# Shaping a minibinder against an Actinomycetes 2OG-Fe(II) oxygenase

Target, the 2OG-Fe(II) oxygenase: MFGRPGEDWDRVGFTFWNYPVGSGLAWHGDAGGGRRGSYVLFLNEEWRASWGGELMVLDEEEVDTGTAELQVRESASSPVAIVPRPNRLVLLRAGTPHRINRVDPTAALVRCSLTGFAMKRPDEAGADARARFRELVGALKGASE

Starting minibinder, 75 residues: MDVEEVEFGNIIVFDLENPDPYRHIRELVKEMQEAGRSEDEESRERREELEEEISEALMELLSKVVKRRERRKKN

Predicted complex (target, then binder):
């Protein structure tokens, strides 16, 4: 999935995400960009199961069907629901379809997480490629977890 | 660090305890939020430092989890 630290990947980027009551994120998947995998670190010190905000994951590789929404709709597999409880870390293979269910109206807290990708740094000759990669990661931060 | 692990093909879920590996990361995130409340040069410099510290803490945590998993599979 991620491979060996220091050999297959040697840096992690992160984005901090806040999801207040009523918010969520539509189904999506990330393929390409040289990513090995993604992670989600749930930061809340308390999260009741009834507060929603589950990380939904379809345990499949991304397909060439246009959208993750369609892939999930047509799959014979059921998505896995992962409660964003304290001290939980989730690793996803790159391209795995996922979403965030809406945070329930009864939630007393904002859902907080760190997300990102494990990446292999280019060697010194790859400085331009590294800058381009940072641009790609920055462009994706607003859309996914 | 105590690690509980469940795997589903393309997904791995870890629950991490004792010692609490999230405590340091949570402290850094709190500092980042405080530094984000101001736009002065000192706050901007602190946010840059915290970004690197958070990235390093995340790298350390992810490396531990991945290496621990590899040892169990090898055995």
């Amino acid at each position: 999935m991620f491979g060996r630290p220091g050999e297959d990947w040697d840096r992690v980027g992160f984005t901090f995400w806040n999801y207040p009551v009523g918010s969520g994120l539509a189904w999506h998947g990330d393929a390409g960009g040289g990513r090995r995998g993604s992670y989600v670190l749930f930061l809340n010190e308390e999260w009741r199961a009834s507060w929603g905000g589950e990380l939904m994951v379809l345990d499949e590789e991304e397909v060439d069907t246009g959208t993750a929404e369609l892939q999930v709709r047509e799959s014979a597999s059921s998505p896995v629901a992962i409660v964003p409880r304290p001290n939980r870390l989730v690793l996803l293979r790159a391209g795995t379809p996922h979403r965030i269910n809406r945070v329930d109206p009864t939630a007393a807290l904002v859902r907080c997480s760190l997300t990102g990708f494990a990446m292999k740094r280019p060697d010194e000759a790859g400085a331009d490629a590294r800058a381009r990669f940072r641009e790609l990661v920055g462009a994706l931060k607003g859309a996914s977890e | 660090m105590d690690v509980e692990e469940v795997e589903f093909g393309n997904i791995i879920v870890f629950d991490l305890e004792n010692p609490d590996p999230y405590r340091h990361i949570r402290e850094l995130v709190k500092e980042m939020q405080e530094a984000g409340r101001s736009e002065d040069e000192e706050s901007r410099e602190r946010r840059e430092e915290l970004e690197e510290e958070i990235s390093e803490a995340l790298m350390e945590l992810l490396s531990k989890v991945v290496k621990r998993r590899e040892r169990r599979k090898k055995n």

The site centered on a target strand running through L89 and L91, which paired with the binder's second strand. Binder helix 1 lay over target L41 and L43, while helix 2 covered target W9, V12, F14 and Y39. Charged target residues, including D59, R85 and R93, lined the rim.

All structures and binding effects here were computed, and it would take experiments to confirm them. Mutations always refer to the binder.

## Step 1: L16→F, Q33→D, M59→L

Binder L16, on the pairing strand, touched target N87 and L89. Binder Q33 grazed target F16 from helix 1, and M59 in helix 2 rested against target W9, D10 and V12. Predicted binding was essentially unchanged, so the starting design stayed.

The phenylalanine preserved the strand pairing, the aspartate found no steady partner, and the leucine still covered target W9 and V12. The hydrophobic replacements apparently did much the same job as the originals.

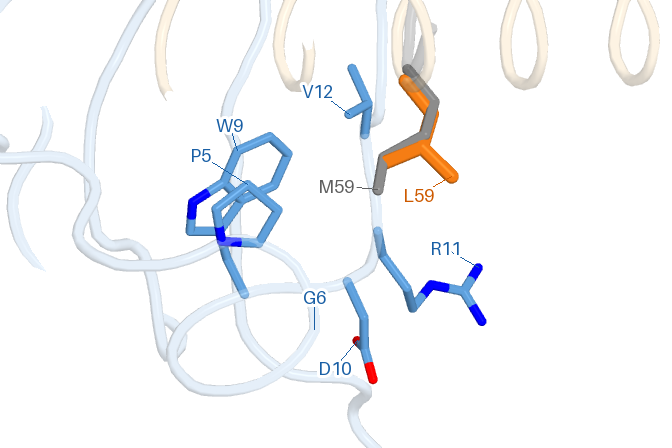
M59→L near target W9, D10 and V12, with the old side chain gray, the new one orange and target residues blue. In every panel, a dashed line is a polar contact in that particular model; the description keeps to bonds found in a majority of the models.

## Step 2: N10→G, L16→I, R26→K

In the loop before the pairing strand, binder N10 hydrogen-bonded to target D59 and R93. Binder L16 leaned on target L89, and R26 in helix 1 bonded to target N87 and the backbone of L43 and N44. The combination was predicted to impair binding and was dropped.

Glycine kept only backbone bonds, isoleucine lost the packing against target L89, and lysine held only target N87. Any of these losses could have contributed.

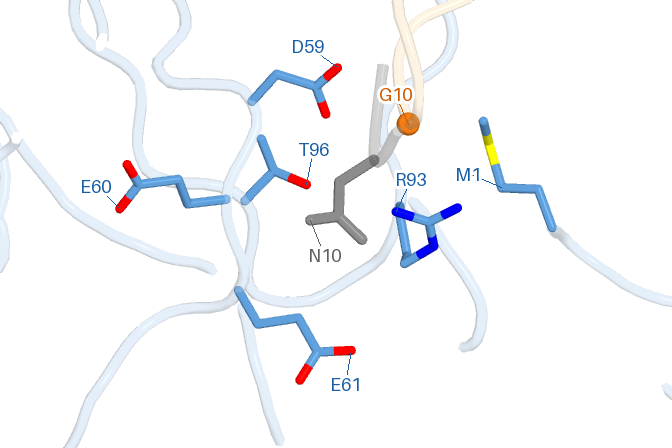
N10→G beside target D59, R93 and T96.

## Step 3: N10→L, L58→H

Binder N10 sat by target D59 and R93, while L58 in helix 2 nestled among target V12, F14, Y39 and L114. This pair was predicted to impair binding severely and was discarded.

The variant could not be placed reliably on the target, leaving no contacts to interpret. Leucine in polar surroundings and histidine in a hydrophobic patch were both plausible mismatches.

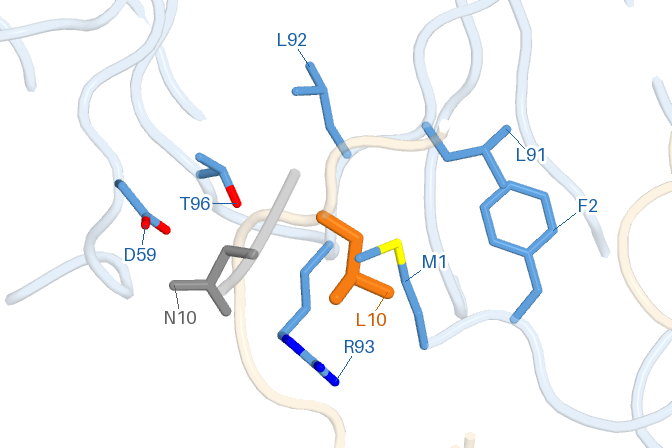
N10→L, with the variant overlaid on the earlier design's pose, near target D59, R93 and T96.

## Step 4: F8→Y, Y22→M

Binder F8, in a loop, touched target V80. On helix 1, Y22 lay against target L41 and N87 and hydrogen-bonded to the target backbone at R88 and L89. The mutations were predicted to improve binding, and both were carried forward.

The new tyrosine still touched target V80. Methionine retained the packing without the hydrogen bonds, and binder L61 now reached target L41. A flexible nonpolar side chain may have fitted better there, although neither mutation was tested alone.

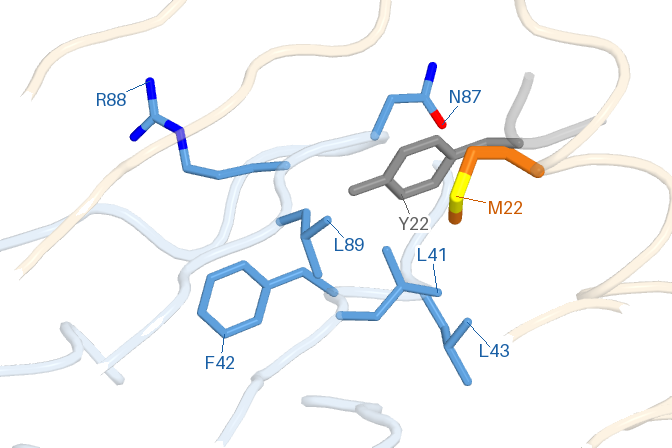
Y22→M among target L41, N87, R88 and L89.

## Step 5: L61→Y, L62→W

These were neighbors on helix 2: L61 touched target L41, and L62 sat among target W9, V12, Y39 and L89. Enlarging both was predicted to impair binding sharply, so the step 4 design stayed.

Tyrosine made no lasting contact. Tryptophan reached target F2, L91 and A118 but left V12 and L89, and nearby helix contacts disappeared. The added bulk probably disturbed how the helix sat.

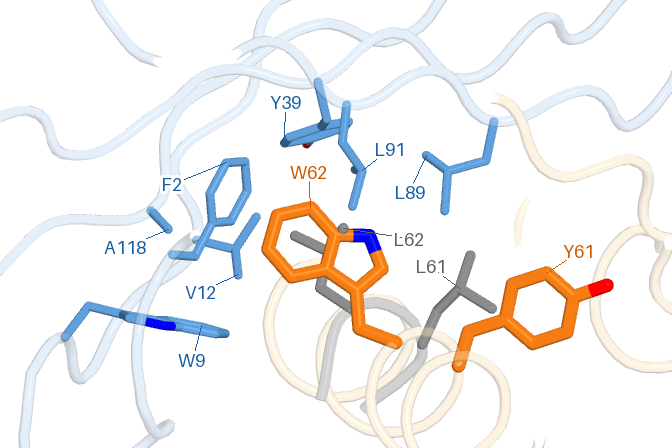
L62→W and L61→Y with target W9, V12, Y39 and L89.

## Step 6: Q33→S, L62→E

Binder Q33 rested on target F16, and binder L62 occupied the hydrophobic patch around target W9 and Y39. Predicted binding was again greatly impaired, and neither mutation was kept.

Serine lost its hold on target F16, while glutamate remained by target W9 and Y39 but lost V12 and L89. Burying a charge among nonpolar groups was the likelier cost.

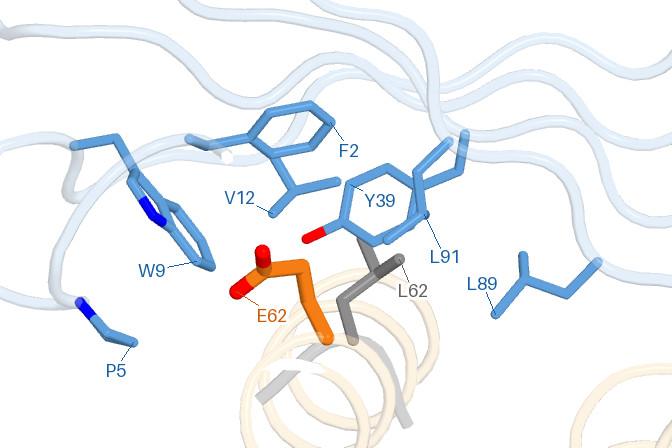
L62→E amid target F2, W9, Y39 and L89.

## Step 7: E51→I, L58→A, E70→G

Along helix 2 of the best design so far, E51 touched target F133 and formed a salt bridge with target R134. Binder L58 contacted target V12, F14, Y39 and L114, and binder E70 skimmed target G3 and R4. The changes left predicted binding about level and were not adopted.

Isoleucine settled against target F14, alanine only brushed the old patch, and glycine had no stable partner. The new packing may have offset what the leucine had supplied.

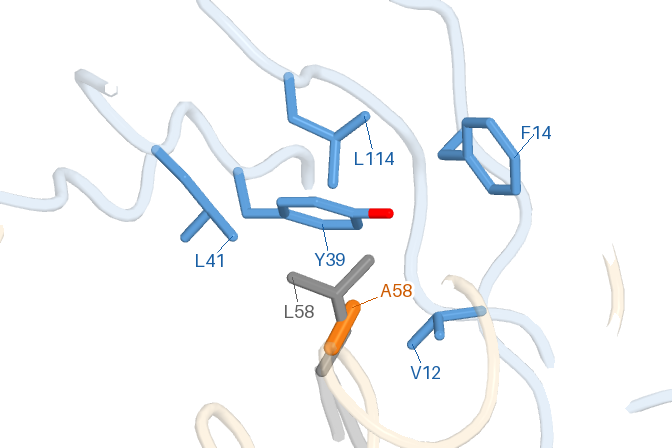
L58→A facing target V12, F14, Y39 and L114.

## Step 8: I12→V, M59→F, V66→E

On the binder's strand, I12 paired with target L91 and touched target M1. On helix 2, M59 covered target W9, D10 and V12, and V66 met target P5 and W9. Together the mutations were predicted to improve binding, and all three were retained.

Valine added packing against target L91, and phenylalanine offered a ring to the methionine's former partners. Glutamate hydrogen-bonded to the backbone of target M1 and F2. Aromatic packing and a grip on the target's N-terminus could both have helped.

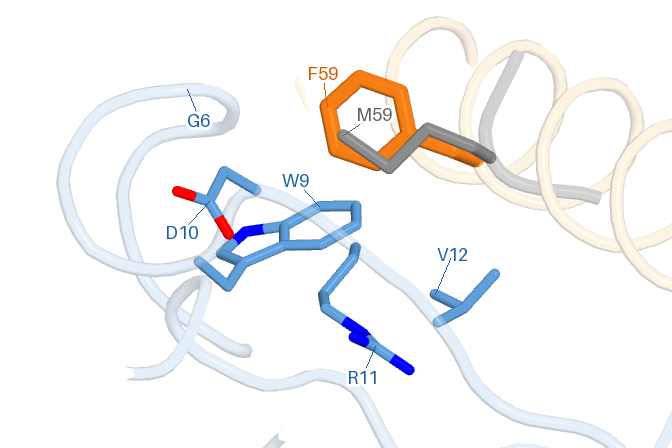
M59→F against target W9, D10 and V12.

## Step 9: R26→Y, I54→L, E70→F

Binder R26 bonded to target N87 and the backbone of L43 and N44. On helix 2, I54 touched target F14, while E70 had no consistent contact. A large impairment of binding was predicted, leaving the step 8 design in place.

Leucine added target F16 and L114, and phenylalanine reached target G3 and R4. Tyrosine kept the bond to target N87 but lost those to the backbone, which may have outweighed the extra packing.

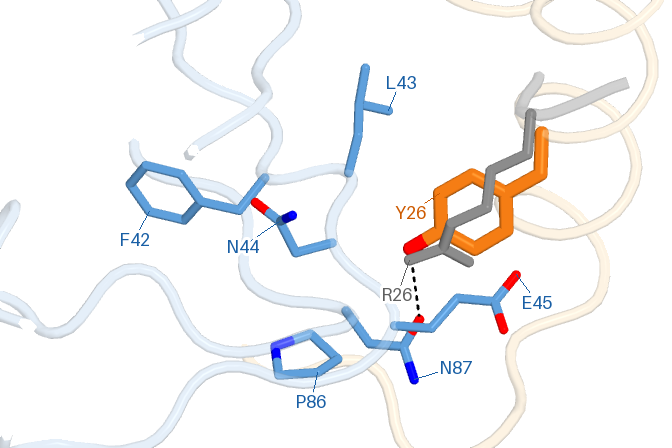
R26→Y beside target L43, N44, E45 and N87.

## Step 10: Y8→R, F14→G, F59→R

Binder Y8 touched target V80, binder F14 lay across target L89 and L91, and binder F59 covered target W9, D10 and V12. Replacing these aromatics was predicted to impair binding, so they stayed.

Binder R8 still met target V80, but glycine retained only backbone pairing, and binder R59 touched only target V12. Lost hydrophobic coverage was a likely cause, and glycine may also have loosened the strand.

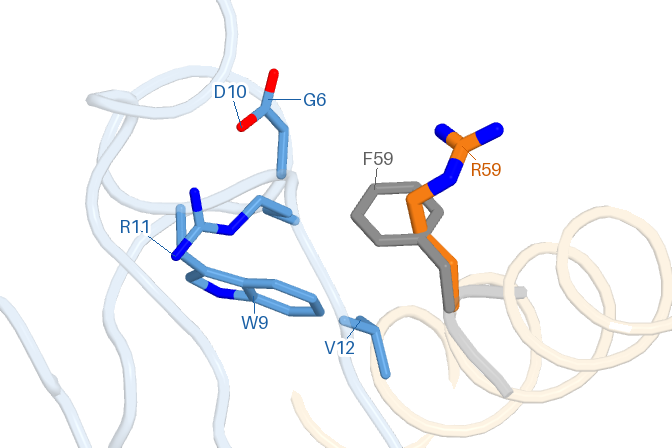
F59→R near target W9, D10 and V12.

## Step 11: N10→R, F14→Y, R26→E

Binder N10 bonded to target D59 and R93, binder F14 covered target L89 and L91, and binder R26 held target L43, N44 and N87. The set was predicted to impair binding and was set aside.

Arginine extended to target E60, E61, A94 and T96, and tyrosine preserved the phenylalanine's contacts. Glutamate lost the hydrogen bonds at position 26 and put negative charge near target E45, making it the main suspect.

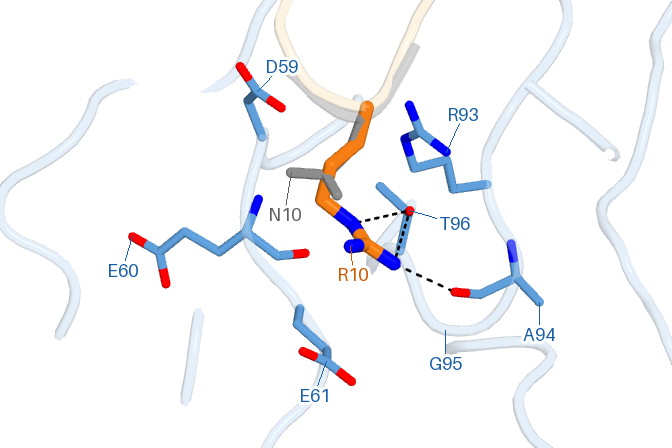
N10→R among target D59, E60, E61 and T96.

## Step 12: G9→N, N10→R

Binder loop residues G9 and N10 both hydrogen-bonded to target D59 and R93. This step was predicted to improve binding, and both mutations entered the best design so far.

Asparagine added a side-chain bond to target D59. Arginine lay along target E60 and E61 and bonded to target T96 and the backbone of A94. Its length and charge plausibly suited this acidic rim, suggesting that the setback in step 11 arose elsewhere.

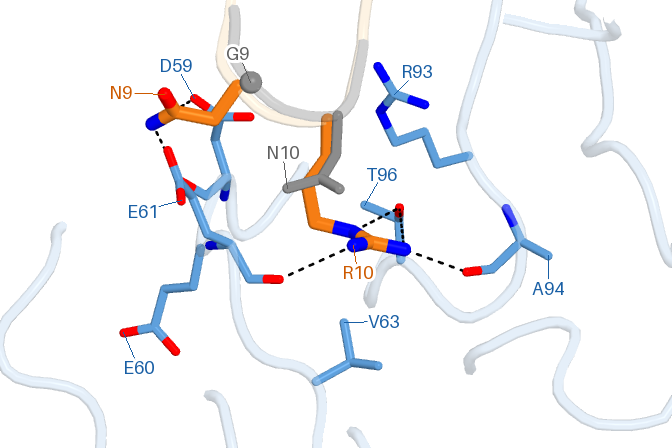
G9→N and N10→R with target D59, E60, E61, A94 and T96.

## Step 13: I11→H, L62→I, K67→E

On the strand, binder I11 touched target V57 and L92. Binder L62 contacted target W9, V12, Y39 and L89, and binder K67 met target P5. No appreciable change in binding was predicted, so the step 12 design remained.

Histidine added hydrogen bonds to target D59, isoleucine kept target W9 and Y39 while shifting toward F2 and L91, and glutamate only grazed target P5. Gains and losses may have canceled.

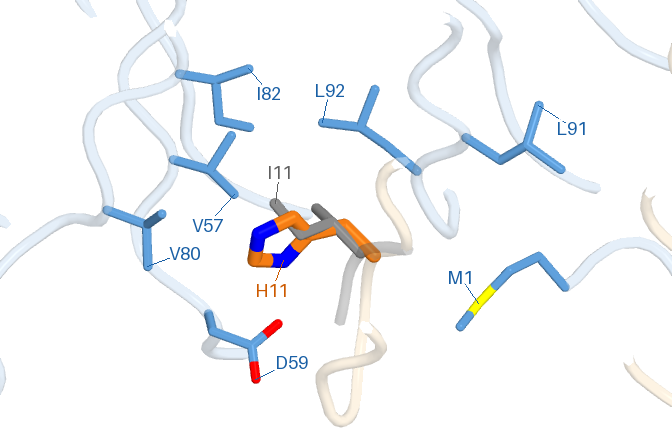
I11→H near target V57, D59, V80 and L92.

## Step 14: M22→N, F59→H

Binder M22 rested against target L41 and N87, and binder F59 against target W9, D10 and V12. These polar replacements were predicted to impair binding and were not kept.

Asparagine still touched target L41 and bonded to target N87, but histidine contacted only target W9. The new hydrogen bond apparently could not compensate for reduced nonpolar coverage.

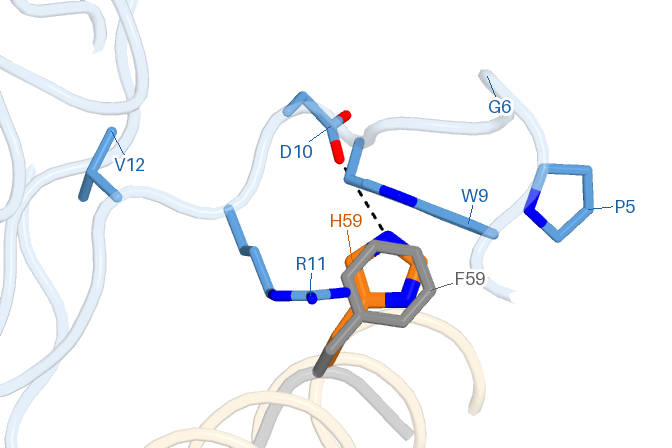
F59→H beside target W9, D10 and V12.

## Step 15: L16→I, L62→A, E66→R

Binder L16 paired with target N87, binder L62 filled the patch by target W9 and Y39, and binder E66 held the backbone of target M1 and F2. Binding was predicted to be strongly impaired, and the variant was rejected.

Isoleucine kept the pairing, but alanine scarcely reached target W9. Arginine shifted to target G3, R4 and P5, close to the positive charge of R4. An underfilled patch and repulsion probably both contributed.

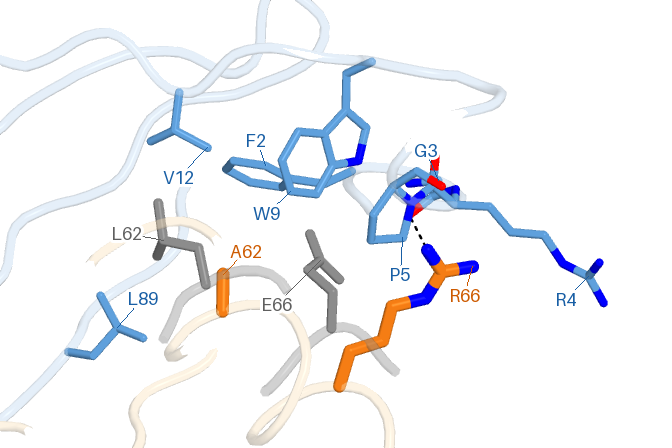
E66→R and L62→A with target G3, R4, P5 and W9.

## Step 16: M22→Q, H24→Y

On helix 1, M22 touched target L41 and N87, while H24 had no regular target partner. The pair was predicted to impair binding and was left out.

Tyrosine stayed off the interface. Glutamine left target L41 and bonded to the backbone of target F42 and L43, while binder R26 traded its hydrogen bonds for a salt bridge with target E45. The glutamine may have displaced that arginine from a more favorable arrangement.

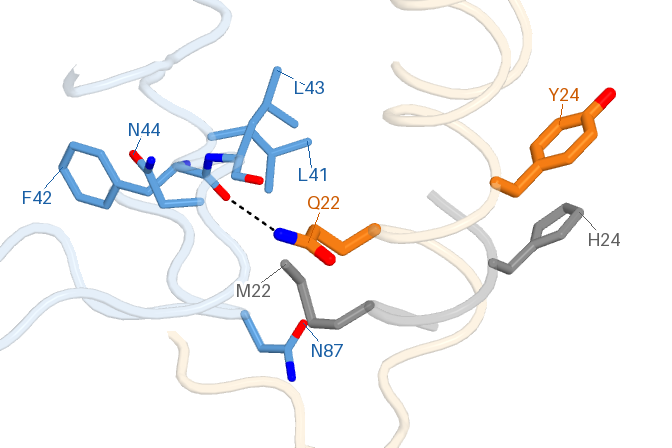
M22→Q and H24→Y with target L41, F42, L43 and N87.

## The best design and what the target wants

The best design came from step 12: MDVEEVEYNRIVVFDLENPDPMRHIRELVKEMQEAGRSEDEESRERREELEEEISEALFELLSKVEKRRERRKKN

It carried F8→Y, G9→N, N10→R, I12→V, Y22→M, M59→F and V66→E. Its interface was modeled with confidence, and it was predicted to bind far better than the starting design.

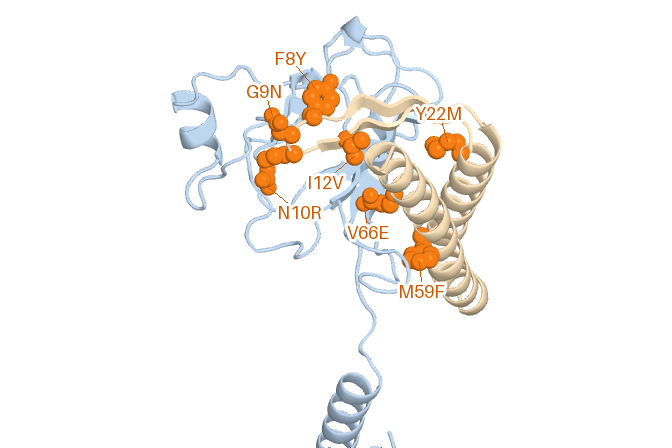
The final complex, with the target pale blue, the binder pale orange and side chains that differ from the start as orange spheres.

Because mutations came in groups, preferences at single positions remain inferences. The predictions favored a binder strand paired with target N87, L89 and L91, with an aromatic at binder position 14. Around it they favored nonpolar packing: methionine at 22 against target L41, phenylalanine at 59 over target W9 and V12, and a leucine-sized side chain at 62 by target W9 and Y39.

At the edges, the predictions favored polar anchors: binder N9 and R10 along the target's acidic D59–E61 loop, binder R26 on the backbone of target L43 and N44, and binder E66 at the target's N-terminus. They argued against bulky, tiny or charged residues at binder position 62, arginine or histidine at 59, amides at 22, glycine at 14, arginine at 66, and giving up the arginine at 26.